# Substitutions in a nanobody against a Parachlamydiaceae carrier domain-containing protein

The target was a carrier domain-containing protein from Parachlamydiaceae.

Target sequence: MPSSQSIELVIQTIQEVTQEQQKAFTPLKADTRILTDTSLDSLDLAIVVVKLEEKSGKDPFKNGFIPFSTIEELATLYDN

Starting nanobody, numbered sequentially along the chain: EVQLVESGGGLVQPGGSLRLSCTTSTSASRIFAMGWYRQAPGKQRELVASIFGSGETEYADSMKGRFTISRDNARNTVFLEMNNLTTEDTAVYYCNAIVIYPRRRVEEYWGQGTQVTVSS

Co-folded model of the target and the binder:
Amino acid sequence: MPSSQSIELVIQTIQEVTQEQQKAFTPLKADTRILTDTSLDSLDLAIVVVKLEEKSGKDPFKNGFIPFSTIEELATLYDN
Amino acid sequence: EVQLVESGGGLVQPGGSLRLSCTTSTSASRIFAMGWYRQAPGKQRELVASIFGSGETEYADSMKGRFTISRDNARNTVFLEMNNLTTEDTAVYYCNAIVIYPRRRVEEYWGQGTQVTVSS
Repeated sequence: MPSSQSIELVIQTIQEVTQEQQKAFTPLKADTRILTDTSLDSLDLAIVVVKLEEKSGKDPFKNGFIPFSTIEELATLYDN
Repeated sequence: EVQLVESGGGLVQPGGSLRLSCTTSTSASRIFAMGWYRQAPGKQRELVASIFGSGETEYADSMKGRFTISRDNARNTVFLEMNNLTTEDTAVYYCNAIVIYPRRRVEEYWGQGTQVTVSS
């Protein structure tokens, strides 16, 4: 289970991108499937990943892409 | 600059099948996702399917079960297998790629499109 801090970081970042891209906000929880349960598309999700790298200083994908679909799965990649 | 070249479109009878392909001009970039979109005359462009660098896929609800997105082992070519086609599938199909470059730059690229026409 990822930390609540990592989950909150991912949620905050999704909200930022949603606002920046002028898209509809939807409820966000750990088990939310990012591309099916939110208004974000694949371009938006790429922007979320880039922002998470900026905020965390981590690049969990530097050795290749690691699959994720939910907020908690994405948060796990940035957990300490 | 990434260029995407679609092929495989054409005329097919209802109930028929087609396989679209999309080849990117470079493998040097960090490709985040590739996908297929379509636009029928007078309608907005809509997602058909996406495939991520990991191989994970996403489909629009109406396409699930009939259409399959896949990637070549070389990773420079993405396919869309379309089965049980109807006249409502008539559209221009566009390949899309999302690339992440150094210094956190995200770029989106589109192909010129390939026409699919389903008619008896």

All structures and binding outcomes described here were computed predictions, not measurements.

## 1. Phe32Tyr

Phe32, in the binder's CDR1 loop, lay against Leu45, Ala46, Val49 and Phe65 of the target. Changing it to tyrosine was predicted to be very harmful, and the starting sequence remained the baseline. The altered nanobody could not be placed reliably on the target. Tyrosine adds only a hydroxyl, so this hydrophobic patch probably lacked either the room or a hydrogen-bond partner for it.

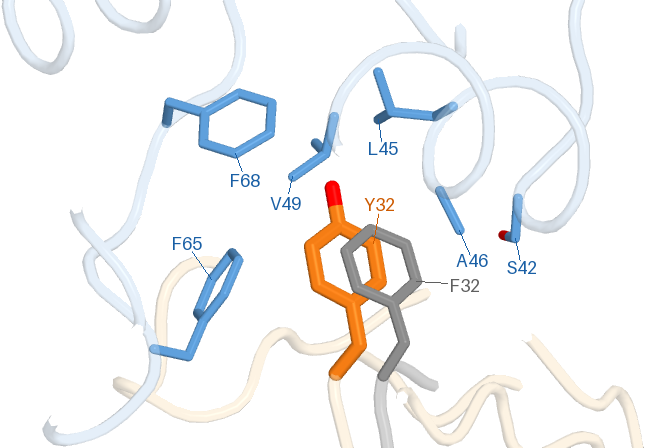
Phe32Tyr beside target Leu45, Ala46, Val49 and Phe65, with the old side chain gray, the new one orange and target residues blue. These views use one predicted model apiece and draw its polar contacts as dashes; the discussion ignores those that don't recur across predictions.

## 2. Ser29Gly + Ala33Asn

This design changed two CDR1 residues: Ser29, which had no consistent contact with the target, and Ala33, which just grazed target Ser42. The predicted effect was strongly positive, and both substitutions entered the baseline.

Gly29 also made no lasting contact, while Asn33 rested more fully against Ser42. The longer, polar amide may have suited the serine, and glycine may have let the loop bend more favorably. Because the substitutions came together, neither could be credited alone.

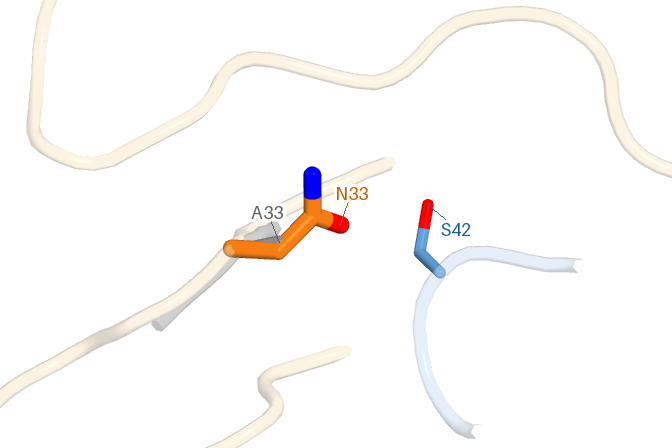
Ala33Asn beside target Ser42.

## 3. Glu108Tyr

In CDR3, tyrosine replaced Glu108, which leaned on target Leu43. This was predicted to be very harmful, and the baseline kept its glutamate. No dependable binding arrangement emerged, leaving no new contacts to interpret. An aromatic ring might seem a natural partner for leucine, but glutamate can also pack through its methylene groups, and the rigid ring may have been too bulky here.

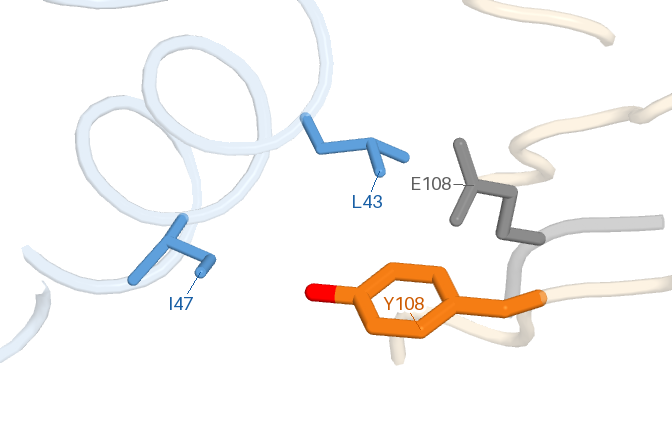
Glu108Tyr with target Leu43 and Ile47.

## 4. Val106Ser

Val106 in CDR3 sat against Ala46 and Val50 on a target helix. Substituting serine had a strongly negative predicted effect, so valine stayed. The model no longer settled on a convincing complex. Serine is smaller and polar, and it probably could not reproduce the close fit of valine's methyl groups against this nonpolar surface.

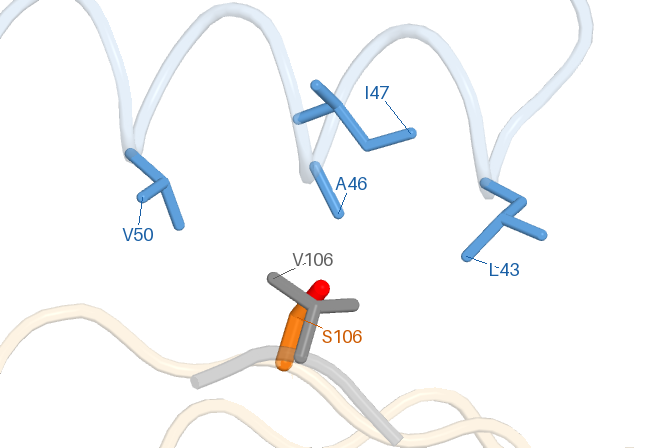
Val106Ser with target Leu43, Ala46, Ile47 and Val50.

## 5. Val106Leu

The same binder valine, facing target Ala46 and Val50, was next exchanged for leucine. The substitution was predicted to be highly harmful and was dropped. Again the nanobody's placement was uncertain. Leucine preserves hydrophobicity but is longer and branches farther from the backbone. Taken with the serine result, this suggested that the site depended on size and shape as well as nonpolar character.

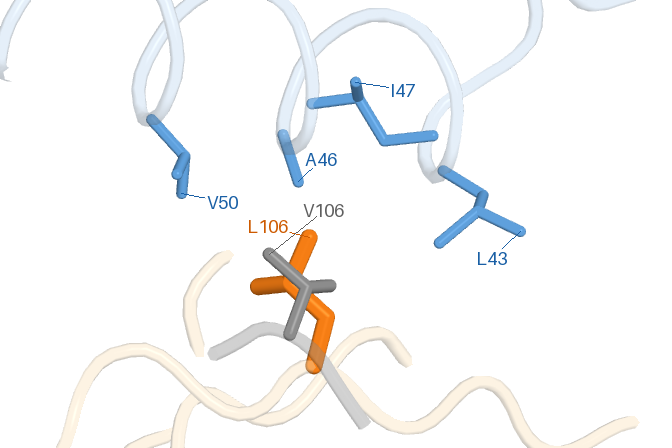
Val106Leu with target Leu43, Ala46, Ile47 and Val50.

## 6. Phe52Asn

Asparagine took the place of Phe52, a CDR2 residue that contacted target Leu35 and Leu45 in the baseline. The predicted effect was strongly negative, and phenylalanine was retained. Asn52 lay against target Phe65 instead of the two leucines. A small polar amide was probably a poor replacement for a broad ring covering those hydrophobic side chains.

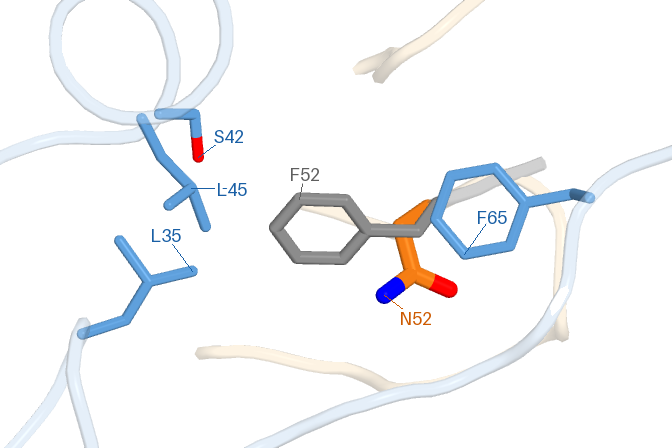
Phe52Asn among target Leu35, Ser42, Leu45 and Phe65.

## 7. Arg104Gln

Arg104 in CDR3 ran alongside target Val50, Glu53 and Glu54. Its conversion to glutamine was predicted to be harmless but brought no clear gain, so the baseline stood. Gln104 still touched Val50 and Glu54, though no longer Glu53. Despite the neighboring glutamates, arginine's positive charge apparently contributed little, consistent with its having packed against them without forming a salt bridge.

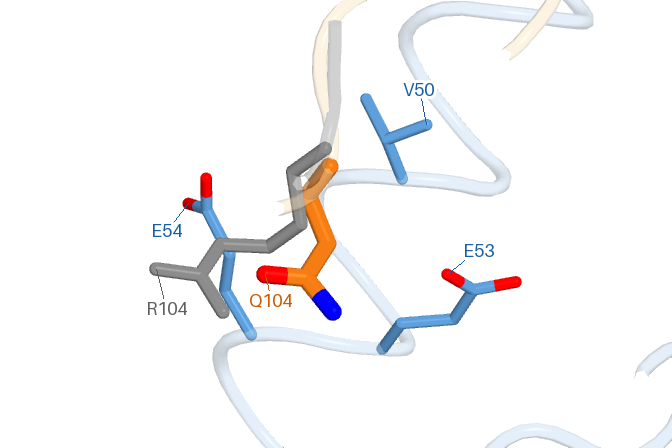
Arg104Gln with target Val50, Glu53 and Glu54.

## 8. Ile31Val

Ile31 in CDR1, which only brushed target Phe65, was shortened to valine. The predicted effect was neutral, and the substitution was not carried forward. Val31 made the same glancing contact. Losing one carbon probably mattered little because the residue lay at the margin of the interface and remained branched and hydrophobic.

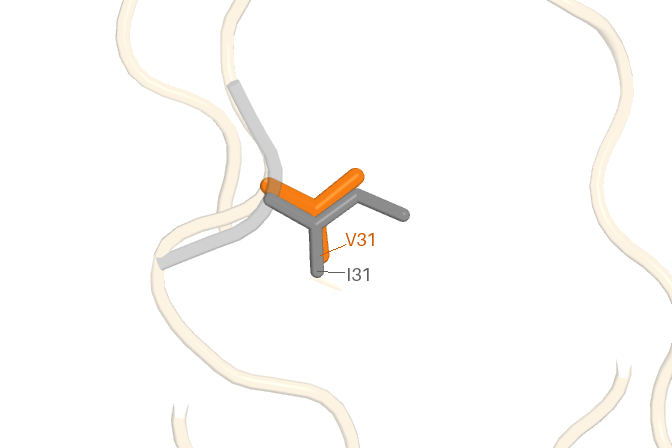
Ile31Val, with no target residue near enough to be drawn.

## 9. Arg104Tyr

This design put tyrosine in place of the binder's Arg104, next to target Val50, Glu53 and Glu54. It was predicted to be helpful and became the baseline.

Tyr104 lay against Glu53 and Glu54 but not Val50, and elsewhere the binder's Asn33 loosened its contact with target Ser42. These losses did not explain the gain. Possibly a ring, being less flexible than arginine or glutamine, settled more readily against the glutamates' carbon chains.

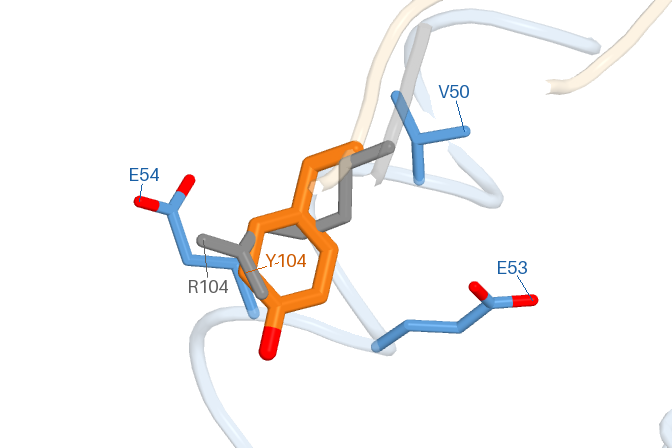
Arg104Tyr with target Val50, Glu53 and Glu54.

## 10. Ile100Trp

Ile100 in CDR3 touched both Val50 on the target helix and Phe65 in a target loop. Enlarging it to tryptophan was predicted to be harmful, and isoleucine stayed.

Trp100 kept both partners and also reached target Val49 and Phe61, but the binder's Phe32 lost its own contact with Val49. The large indole may have crowded a neighbor that was already well placed, so that its extra contacts came at a net cost.

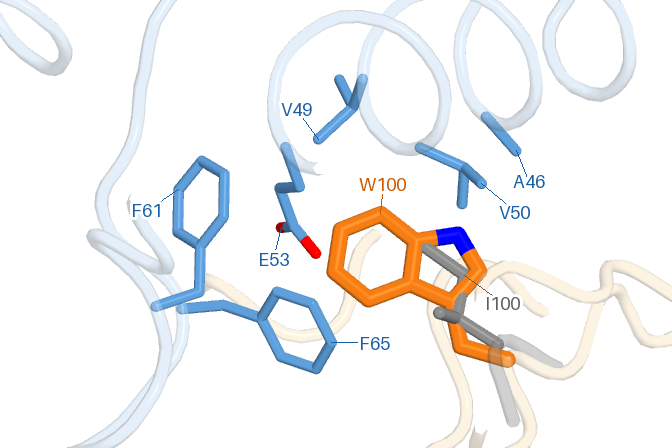
Ile100Trp among target Val49, Val50, Phe61 and Phe65.

## 11. Val106Arg

Arginine was substituted for the binder's Val106, which in this baseline nestled against target Ala46, Ile47 and Val50. The predicted effect was strongly negative, and the design was set aside. It yielded no trustworthy model of the complex. A long, charged side chain was probably unsuited to this hydrophobic spot, and together with serine and leucine it pointed to a close fit around valine.

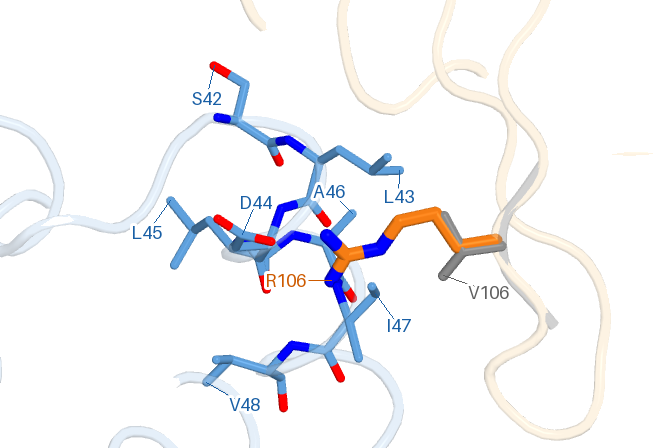
Val106Arg laid onto the earlier design's pose, with target residues Ser42 through Val48.

## 12. Ser50Ile

The binder's Ser50, in CDR2, made only marginal contact with target Ser42. Isoleucine at this position was predicted to be very harmful, leaving the baseline unchanged.

Ile50 still hardly reached Ser42, but other contacts shifted. Binder Phe52 traded target Ser42 for Phe65, and binder Glu58 gained a salt bridge to target Arg33. Meanwhile, binder Arg30 lost both its hydrogen bond to the backbone of target Phe61 and its contact with Phe65. The added bulk may have nudged the nanobody into a poorer position, for which the new salt bridge did not compensate.

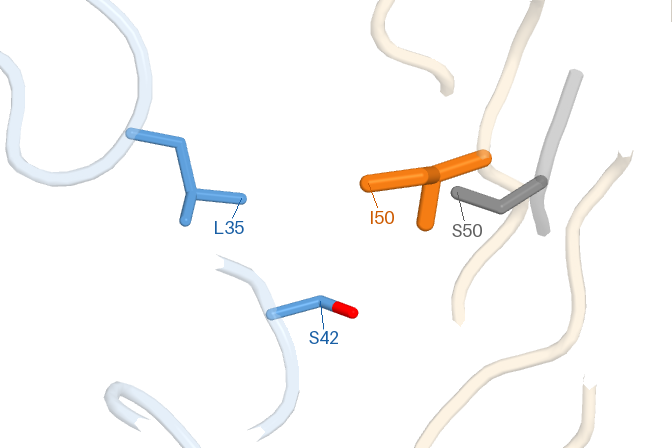
Ser50Ile with target Leu35 and Ser42.

## 13. Arg30Asn + Tyr104His

Two binder residues changed together. Arg30 in CDR1 had formed salt bridges with target Glu53 and Asp59, hydrogen-bonded to the Phe61 backbone and rested on Phe65. Tyr104 in CDR3 had lain against target Glu53 and Glu54. The pair's predicted effect was negative, and neither substitution was kept.

Asn30 retained only the Phe65 contact, whereas His104 kept both of tyrosine's partners. Binder Ile100 also lost contact with Phe65. Removing arginine's reach and charge was a plausible cause, although this design could not separate that from any cost of histidine.

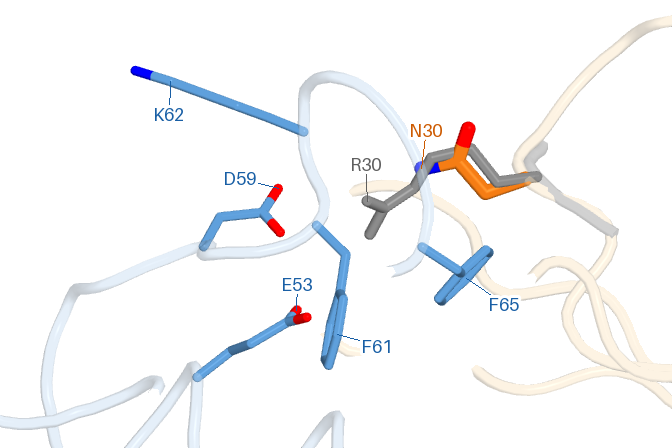
Arg30Asn with target Glu53, Asp59, Phe61 and Phe65.

## 14. Phe32Val

Valine replaced the binder's Phe32, whose ring contacted target Leu45, Ala46, Val49 and Phe65. This was predicted to be severely harmful, so phenylalanine remained. No reliable bound structure was obtained. Although hydrophobic, valine was probably too short to span the patch between helix and loop. Since tyrosine had also fared badly, the site appeared to favor a large ring with no polar group.

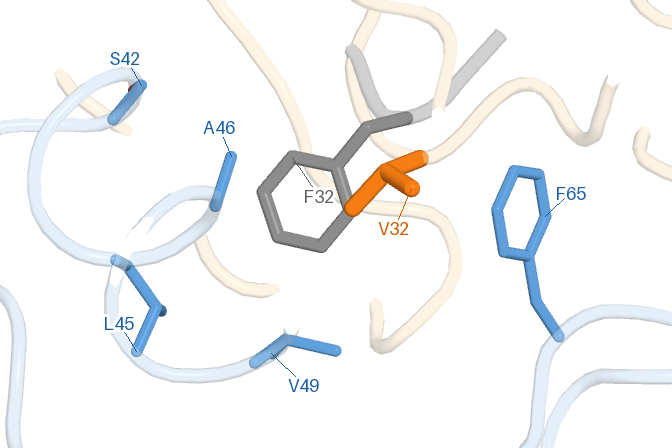
Phe32Val among target Leu45, Ala46, Val49 and Phe65.

## 15. Glu56Ser

Glu56 in CDR2, which rested on target Pro67, was changed to serine. The predicted effect was positive, and this design became the baseline. Ser56 only skimmed Pro67, so improved packing at this position did not account for the result. Removing a negative charge may have eased the approach to an acidic target, or reduced the cost of stripping water from a carboxylate beside proline.

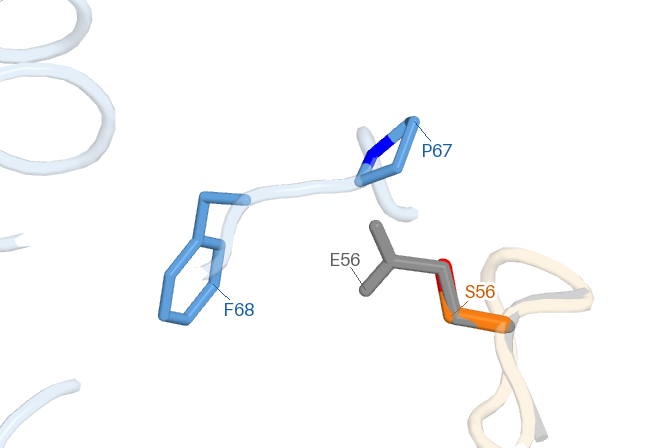
Glu56Ser beside target Pro67 and Phe68.

## 16. Asn33Asp

The binder's Asn33, by now only lightly touching target Ser42, was replaced with aspartate. The substitution was predicted to be very harmful and was not adopted.

Asp33 formed a hydrogen bond to Ser42, and binder Arg30 gained a salt bridge with target Glu53. However, Arg30 lost its contacts with the target's Phe61 backbone and Phe65, and binder Ser54 came away from target Ile66. Aspartate is nearly the same shape as asparagine, so its charge was the likely problem, perhaps costing more to bury than the hydrogen bond repaid.

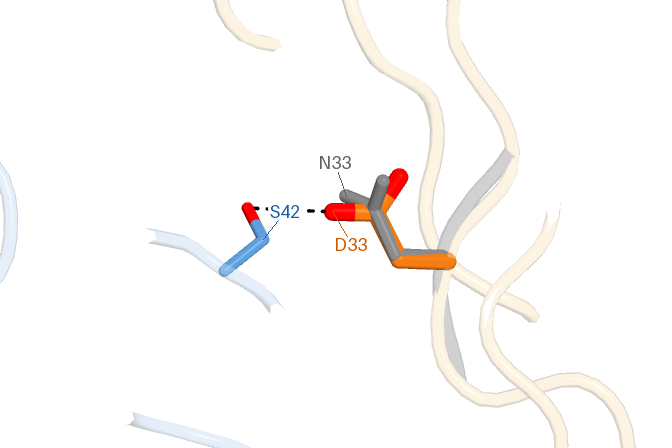
Asn33Asp beside target Ser42.

## The best design and what the predictions favored

The best was design 15, carrying Ser29Gly + Ala33Asn + Glu56Ser + Arg104Tyr. Relative to the starting nanobody, the combined predicted effect was strongly positive, and the interface was modelled with confidence.

Final sequence: EVQLVESGGGLVQPGGSLRLSCTTSTSAGRIFNMGWYRQAPGKQRELVASIFGSGSTEYADSMKGRFTISRDNARNTVFLEMNNLTTEDTAVYYCNAIVIYPRYRVEEYWGQGTQVTVSS

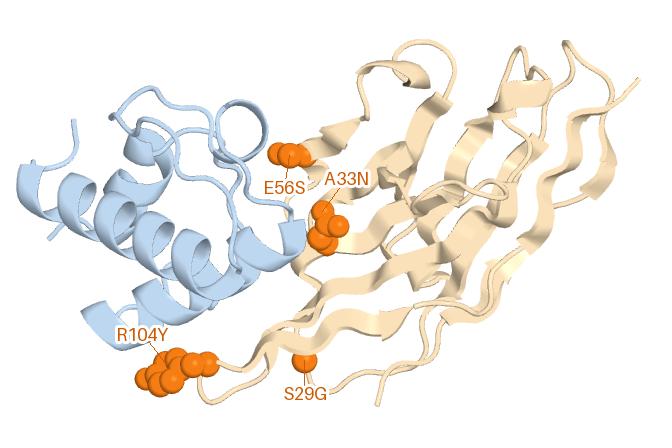
The whole final complex, with the target pale blue, the binder pale orange and side chains that differ from the start as orange spheres.

The predictions favored a closely fitted hydrophobic center. Binder Phe32 covered target Leu45, Ala46, Val49 and Phe65, while binder Val106 fitted against Ala46, Ile47 and Val50. Neither tolerated the larger or smaller replacements tried. Isoleucine was preferred to tryptophan at binder position 100, and phenylalanine to asparagine at position 52, beside target Leu35. Binder Ile98 and Glu108 both lay on target Leu43, with glutamate much preferred to tyrosine at 108.

Around that center, the favored design kept the long, positive Arg30, which reached target Asp59, the Phe61 backbone and Phe65. Binder Ser54 lay along target Phe65, Ile66 and Pro67, and binder Glu58 hydrogen-bonded to target Ser42, although these two, like Ile98, were never varied. The gains came from tyrosine at binder position 104, a small uncharged serine at 56, and Gly29 paired with Asn33.

Overall, the predictions favored preserving the central fit and adjusting its edges, while avoiding extra bulk at binder positions 50 and 100 and a negative charge at 33. Each of those changes created new contacts but disturbed existing ones and lowered predicted binding.